# Reshaping a helical minibinder against head decoration protein

The binder covers a patch of loops and strands on head decoration protein, where exposed backbone lies among acidic, polar and hydrophobic side chains. It is a 64-residue minibinder that meets this surface with two helices.

Target sequence: MPIYTPKFTEQPFKSGKNILASEHLQYIEGGATLDATKFGAKYVECGTAIARNKTTGKFEPYKETTAGTLESGFDEFAILDIDWDCDGKSDGVVGQVIVRGSVYEAKLVGVTDAFKKATTLIRYVRHI

Starting binder: QSLELYRRILRKRLDNSLRNLLYVLRQAAATGVTEETVTTYRQLYRQYEHNAAQLAEKEEEMRQ

Every structure here is computed, and every outcome comes from comparing modelled interfaces rather than from measurement. Each round mutates the incumbent, the best binder so far.

## Round 1: K12R + N16S

What is the consequence of K12R + N16S for binding? Predicted binding is about the same, and the starting design stays. On helix 1, arginine keeps the contact with target E23 and adds packing and a backbone hydrogen bond at L25, but nears the like charge of target R100. Serine still touches target Y27 but loses asparagine's hydrogen bonds to the L25 and Y27 backbone. Gains and losses may cancel.

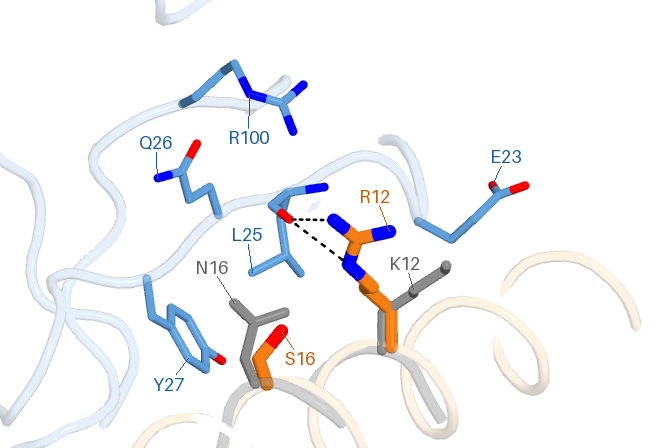
K12R + N16S beside target E23, L25, Y27 and R100, with old side chains gray, new ones orange and target residues blue. Dashes in these pictures mark polar contacts in a single prediction; some don't hold up in repeat predictions, and the text doesn't count them.

## Round 2: R13K

Would R13K make the binder hold the target any differently? Yes, more strongly in the model, and R13K is carried forward. This helix 1 lysine keeps the salt bridge to target D81 and the contact with L20, and rests against Y27 instead of hydrogen bonding to it. Binder Q1 also gains hydrogen bonds to target N18 and the L20 backbone, so the benefit may lie partly in how the whole helix sits.

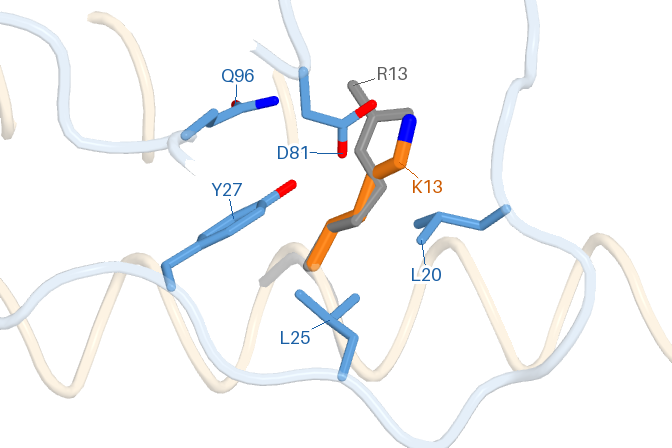
R13K beside target L20, Y27 and D81.

## Round 3: K13E + N16S

What is K13E + N16S likely to do to binding? It is predicted to diminish it greatly. The model cannot place this binder reliably, so its contacts are unknown. Glutamate would put a negative charge where lysine pairs with target D81, and serine may again lose the bonds to the target backbone. Repulsion is plausible, though the mutations are not separated here.

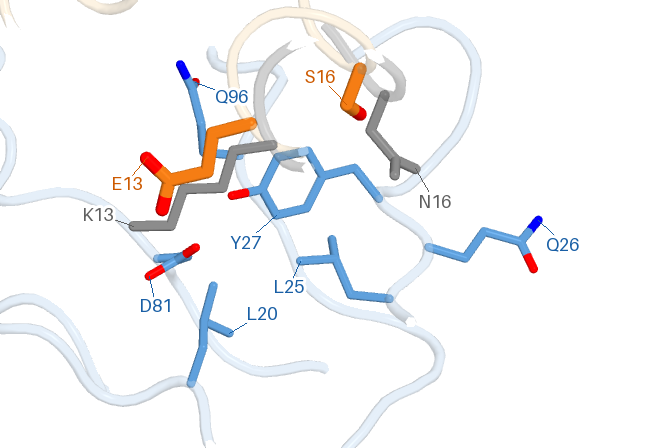
K13E + N16S with target L25, Y27 and D81.

## Round 4: Y23L

How does Y23L affect the favourability of binding? The computed favourability drops sharply. The helix 1 tyrosine lies against target E29 and G30, which leucine hardly reaches, and binder N16 loses its bond to the target Y27 backbone. A broad ring probably covers the shallow surface at a glycine better than a branched side chain does.

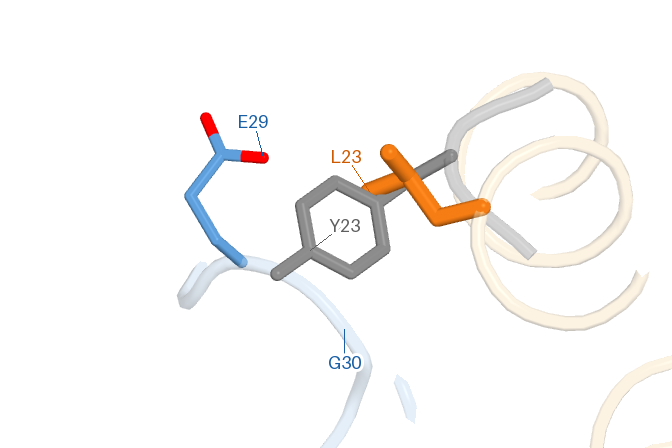
Y23L beside target E29 and G30.

## Round 5: K12Y + N20D

What does K12Y + N20D mean for binding? Predicted binding is greatly reduced. Tyrosine contacts target L25 and Y27 and bonds to the Y27 backbone, but gives up E23. Farther along helix 1, N20 hydrogen bonds to the backbone of target I28, G30 and G95, whereas aspartate makes little contact. Its inability to donate hydrogen bonds to backbone carbonyls is a likely cause, though tyrosine may share the blame.

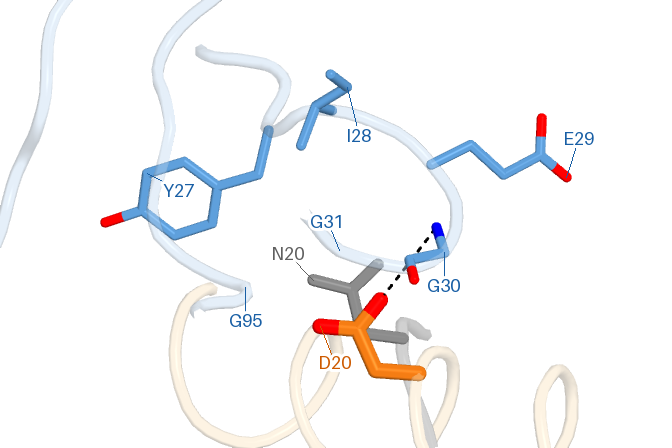
N20D beside target I28, G30 and G95.

## Round 6: H50I

Does H50I change how tightly the binder holds on? Yes, it is predicted to bind more strongly, and H50I joins the incumbent. On helix 2, histidine touches and hydrogen bonds to target S15; isoleucine touches both S15 and F13. Hydrophobic contact with that ring apparently outweighs the lost bond, along with the loss of binder K13's salt bridge and binder Q54's bond to target S15.

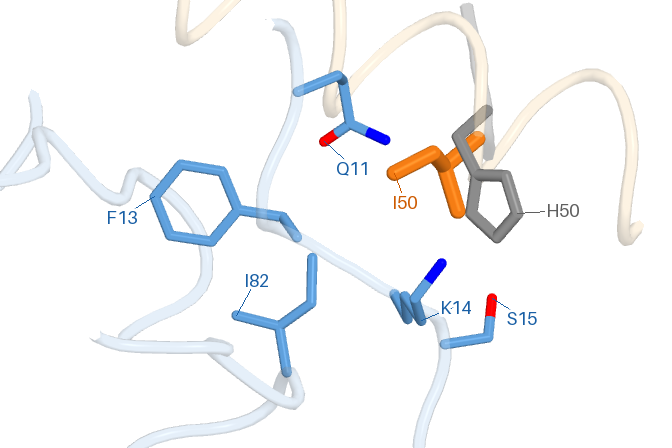
H50I beside target F13 and S15.

## Round 7: Q1E + L5Y

What should Q1E + L5Y do to binding? It is expected to diminish it. At the binder's N-terminus, glutamine bonds to target N18, Y104 and the L20 backbone, while glutamate finds no lasting partner. On helix 1, tyrosine reaches target S22 and E23, which leucine only grazes, and bonds to the E23 backbone. That gain seems too small to offset the terminal losses and binder K12's departure from target L25.

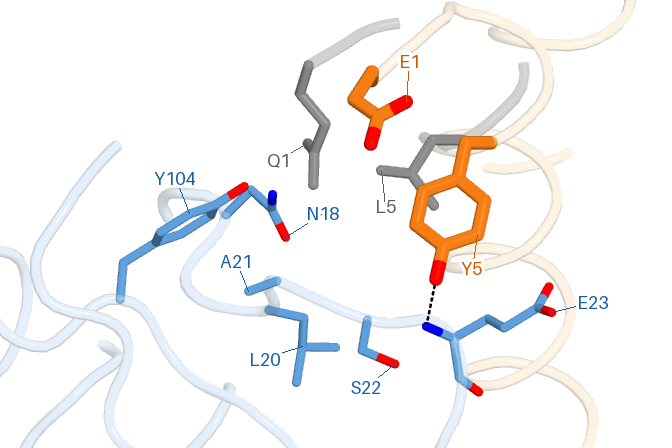
Q1E + L5Y with target N18, L20, S22, E23 and Y104.

## Round 8: I9L + Y23F

What happens to the favourability of binding with I9L + Y23F? It falls steeply in the model. On helix 1, leucine meets the same target residues as isoleucine, L20, S22 and E23, and phenylalanine still covers target E29 and G30. These local contacts do not explain the drop. Binder Q1 loses its hydrogen bonds, suggesting a shift that cannot be assigned to either mutation alone.

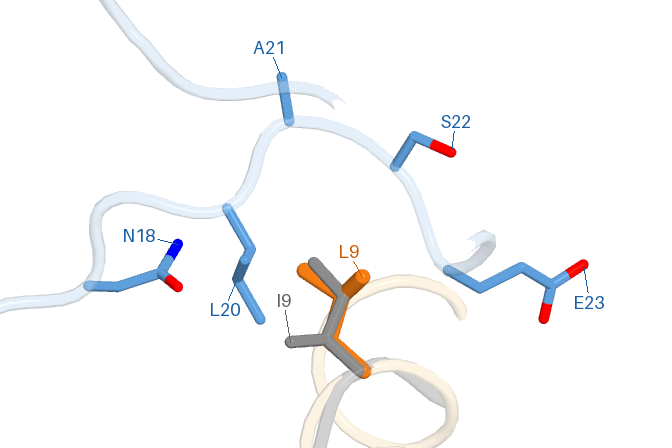
I9L beside target L20, S22 and E23.

## Round 9: N20Y

How does binding fare with N20Y? Predicted binding is reduced. Tyrosine keeps the bonds to the backbone of target I28 and G95 and lies against G30, G31 and G95, but loses the G30 bond. Contacts elsewhere come and go, including the loss of binder K12's contact with target E23. The ring may be too bulky to fit without moving the helix.

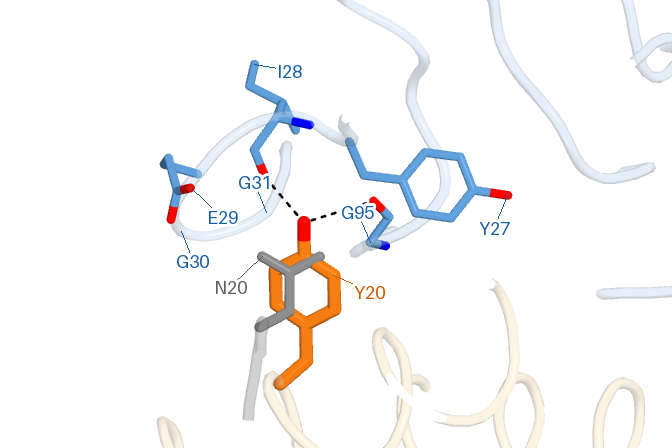
N20Y beside target I28, G30, G31 and G95.

## Round 10: K12R

Would K12R alone bind any differently from the incumbent? No, the prediction is essentially unchanged, and lysine stays. Both side chains lie along target E23 and L25. Arginine adds a bond to the E23 backbone, and binder K13 regains its salt bridge, without clear benefit. Either long, positive side chain seems to suit this acidic neighbour.

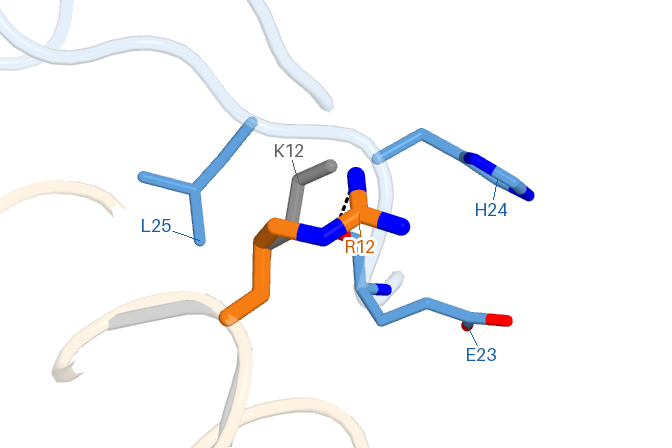
K12R beside target E23 and L25.

## Round 11: Q47H

What is the likely effect of Q47H? Binding is predicted to weaken greatly. On helix 2, glutamine nestles against target F13, I82 and V94 while bonding to the V93 and G95 backbone. Histidine keeps all of this except the G95 bond. Its rigid ring probably cannot span the backbone groups that the flexible glutamine reaches.

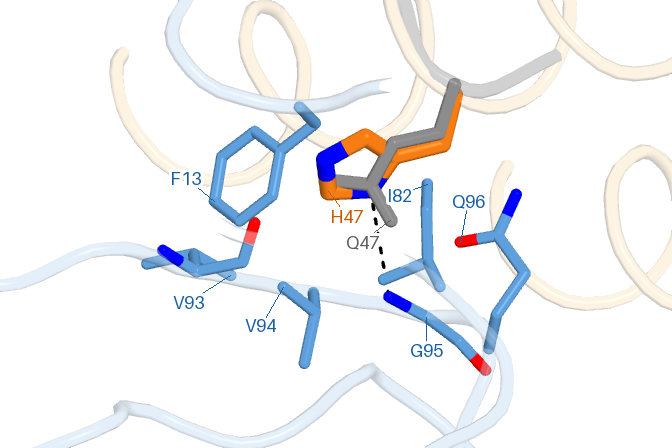
Q47H among target F13, I82, V93, V94 and G95.

## Round 12: Q1T + Q47V

How does the favourability of binding respond to Q1T + Q47V? It is computed to go far down. Threonine loses the terminal hydrogen bonds and only brushes target Y104. Valine touches target F13, I82 and Q96, but its side chain cannot bond to the V93 and G95 backbone. Both losses may contribute.

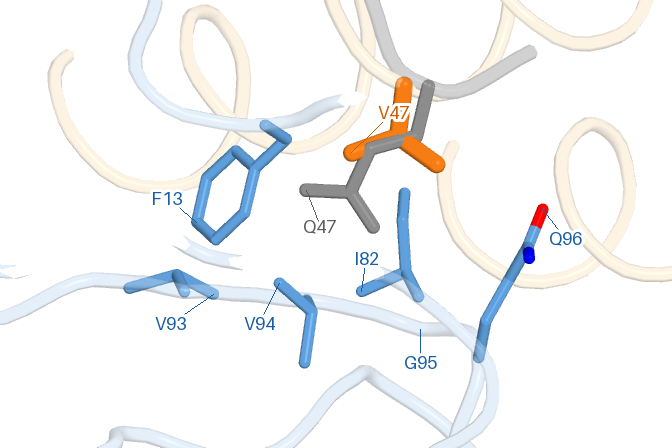
Q47V among target F13, I82, V93, G95 and Q96.

## Round 13: I50V

What follows for binding from I50V? Modelled binding is reduced. Valine, one carbon smaller, keeps the contact with target S15 but no longer reaches F13. Histidine also lacks that contact, which supports the idea that reaching F13 is isoleucine's advantage.

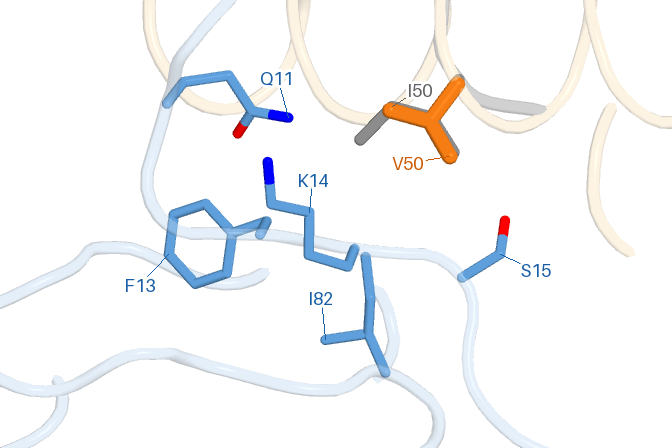
I50V beside target F13 and S15.

## Round 14: N51E

Would N51E alter the binder's grip? Yes, the predicted grip is much weaker. The helix 2 asparagine hydrogen bonds to target Q96, while glutamate scarcely meets Q96 or S15. Distant binder Q1 also loses its bonds, although binder K13 and Q54 regain contacts. The longer, charged side chain may unsettle the whole pose.

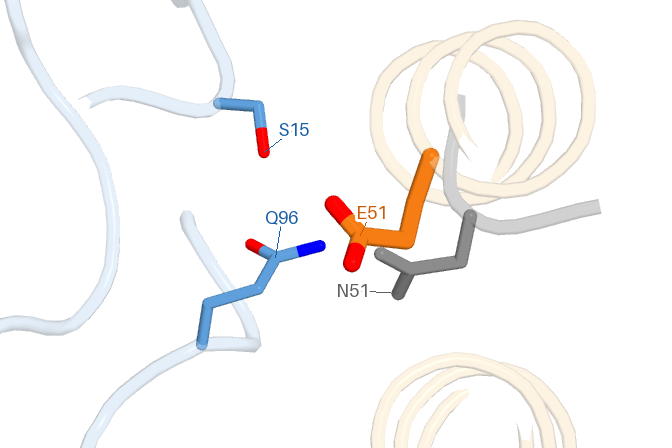
N51E beside target S15 and Q96.

## Round 15: I9G

What can be expected of I9G? A large predicted loss of binding. Isoleucine fills the space against target L20, S22 and E23, which glycine leaves almost untouched, and binder Q1 loses its bonds to target L20 and Y104. Lost packing is the probable cause, and glycine may also destabilise helix 1.

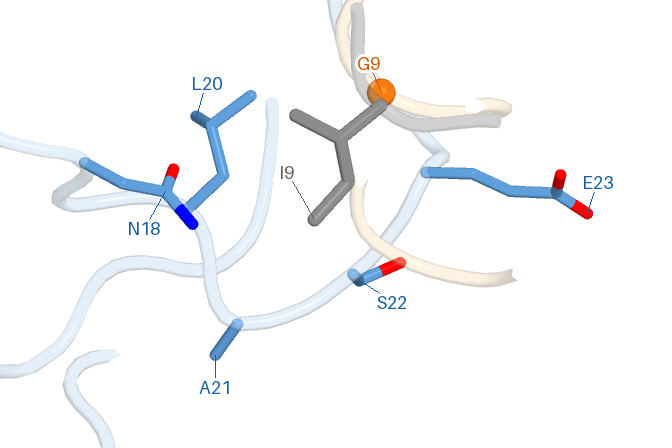
I9G beside target L20, S22 and E23.

## Round 16: S17N + Q54L

How is the favourability of binding affected by S17N + Q54L? It goes up in the model, and both mutations are kept. On helix 1, serine only skims target Y27, whereas the longer asparagine hydrogen bonds to target Q96. Position 54, on helix 2, has little contact with target S15 before or after. Binder K13 trades its contact with target L20 for the D81 salt bridge, and binder Q43 reaches target F13. The Q96 bond is a plausible explanation, but neither mutation is tested alone.

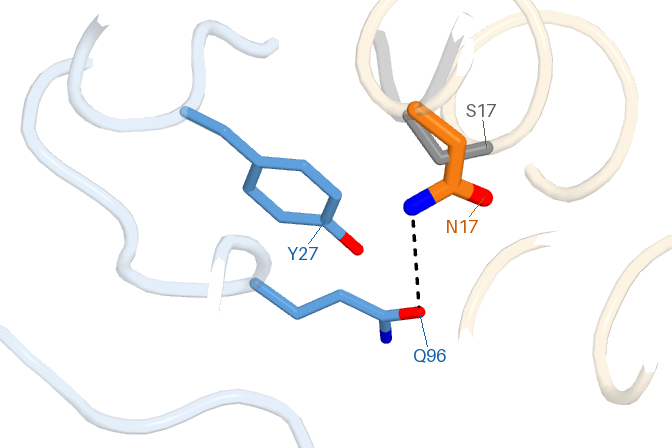
S17N beside target Y27 and Q96.

## The resulting design

The best design carries R13K + S17N + H50I + Q54L. It is predicted to bind far better than the start, with a confidently modelled interface.

Final binder: QSLELYRRILRKKLDNNLRNLLYVLRQAAATGVTEETVTTYRQLYRQYEINAALLAEKEEEMRQ

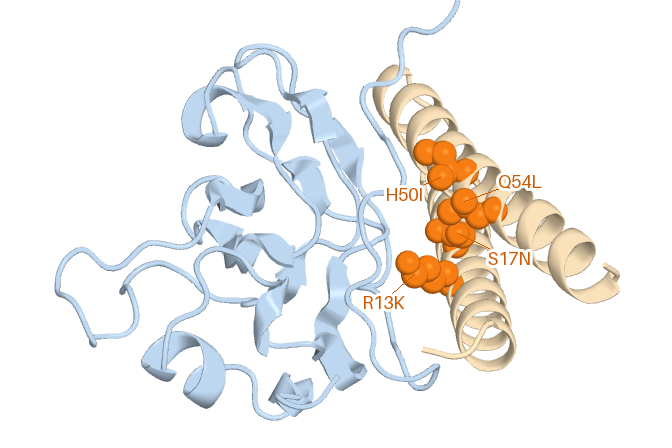
The final complex, with the target pale blue, the binder pale orange and the side chains of R13K, S17N, H50I and Q54L as orange spheres.

## What does this target want from a binder?

The predictions favor neutral amides facing the target's exposed backbone: binder N16 at target L25 and Y27, binder N20 at target I28, G30 and G95, and binder Q47 at target V93 and G95. The best design also uses amides at positions 17 and 51 to meet target Q96, and at position 1 to reach target N18, L20 and Y104.

Around these bonds, they favor closely fitting side chains: isoleucine at binder position 9 against target L20, tyrosine at 23 over target E29 and G30, and isoleucine at 50, long enough to reach target F13. Lysine is preferred to arginine at binder position 13, near target D81, while either serves at 12.

They argue against shrinking binder positions 9, 23 or 50, and against replacing the amides at 20 or 47 with rings. Every variant with an acid at 1, 13, 20 or 51 fares worse, though only N51E is tested alone. Even conservative swaps deserve caution, since I9L + Y23F keeps its local contacts yet is predicted to bind far more weakly.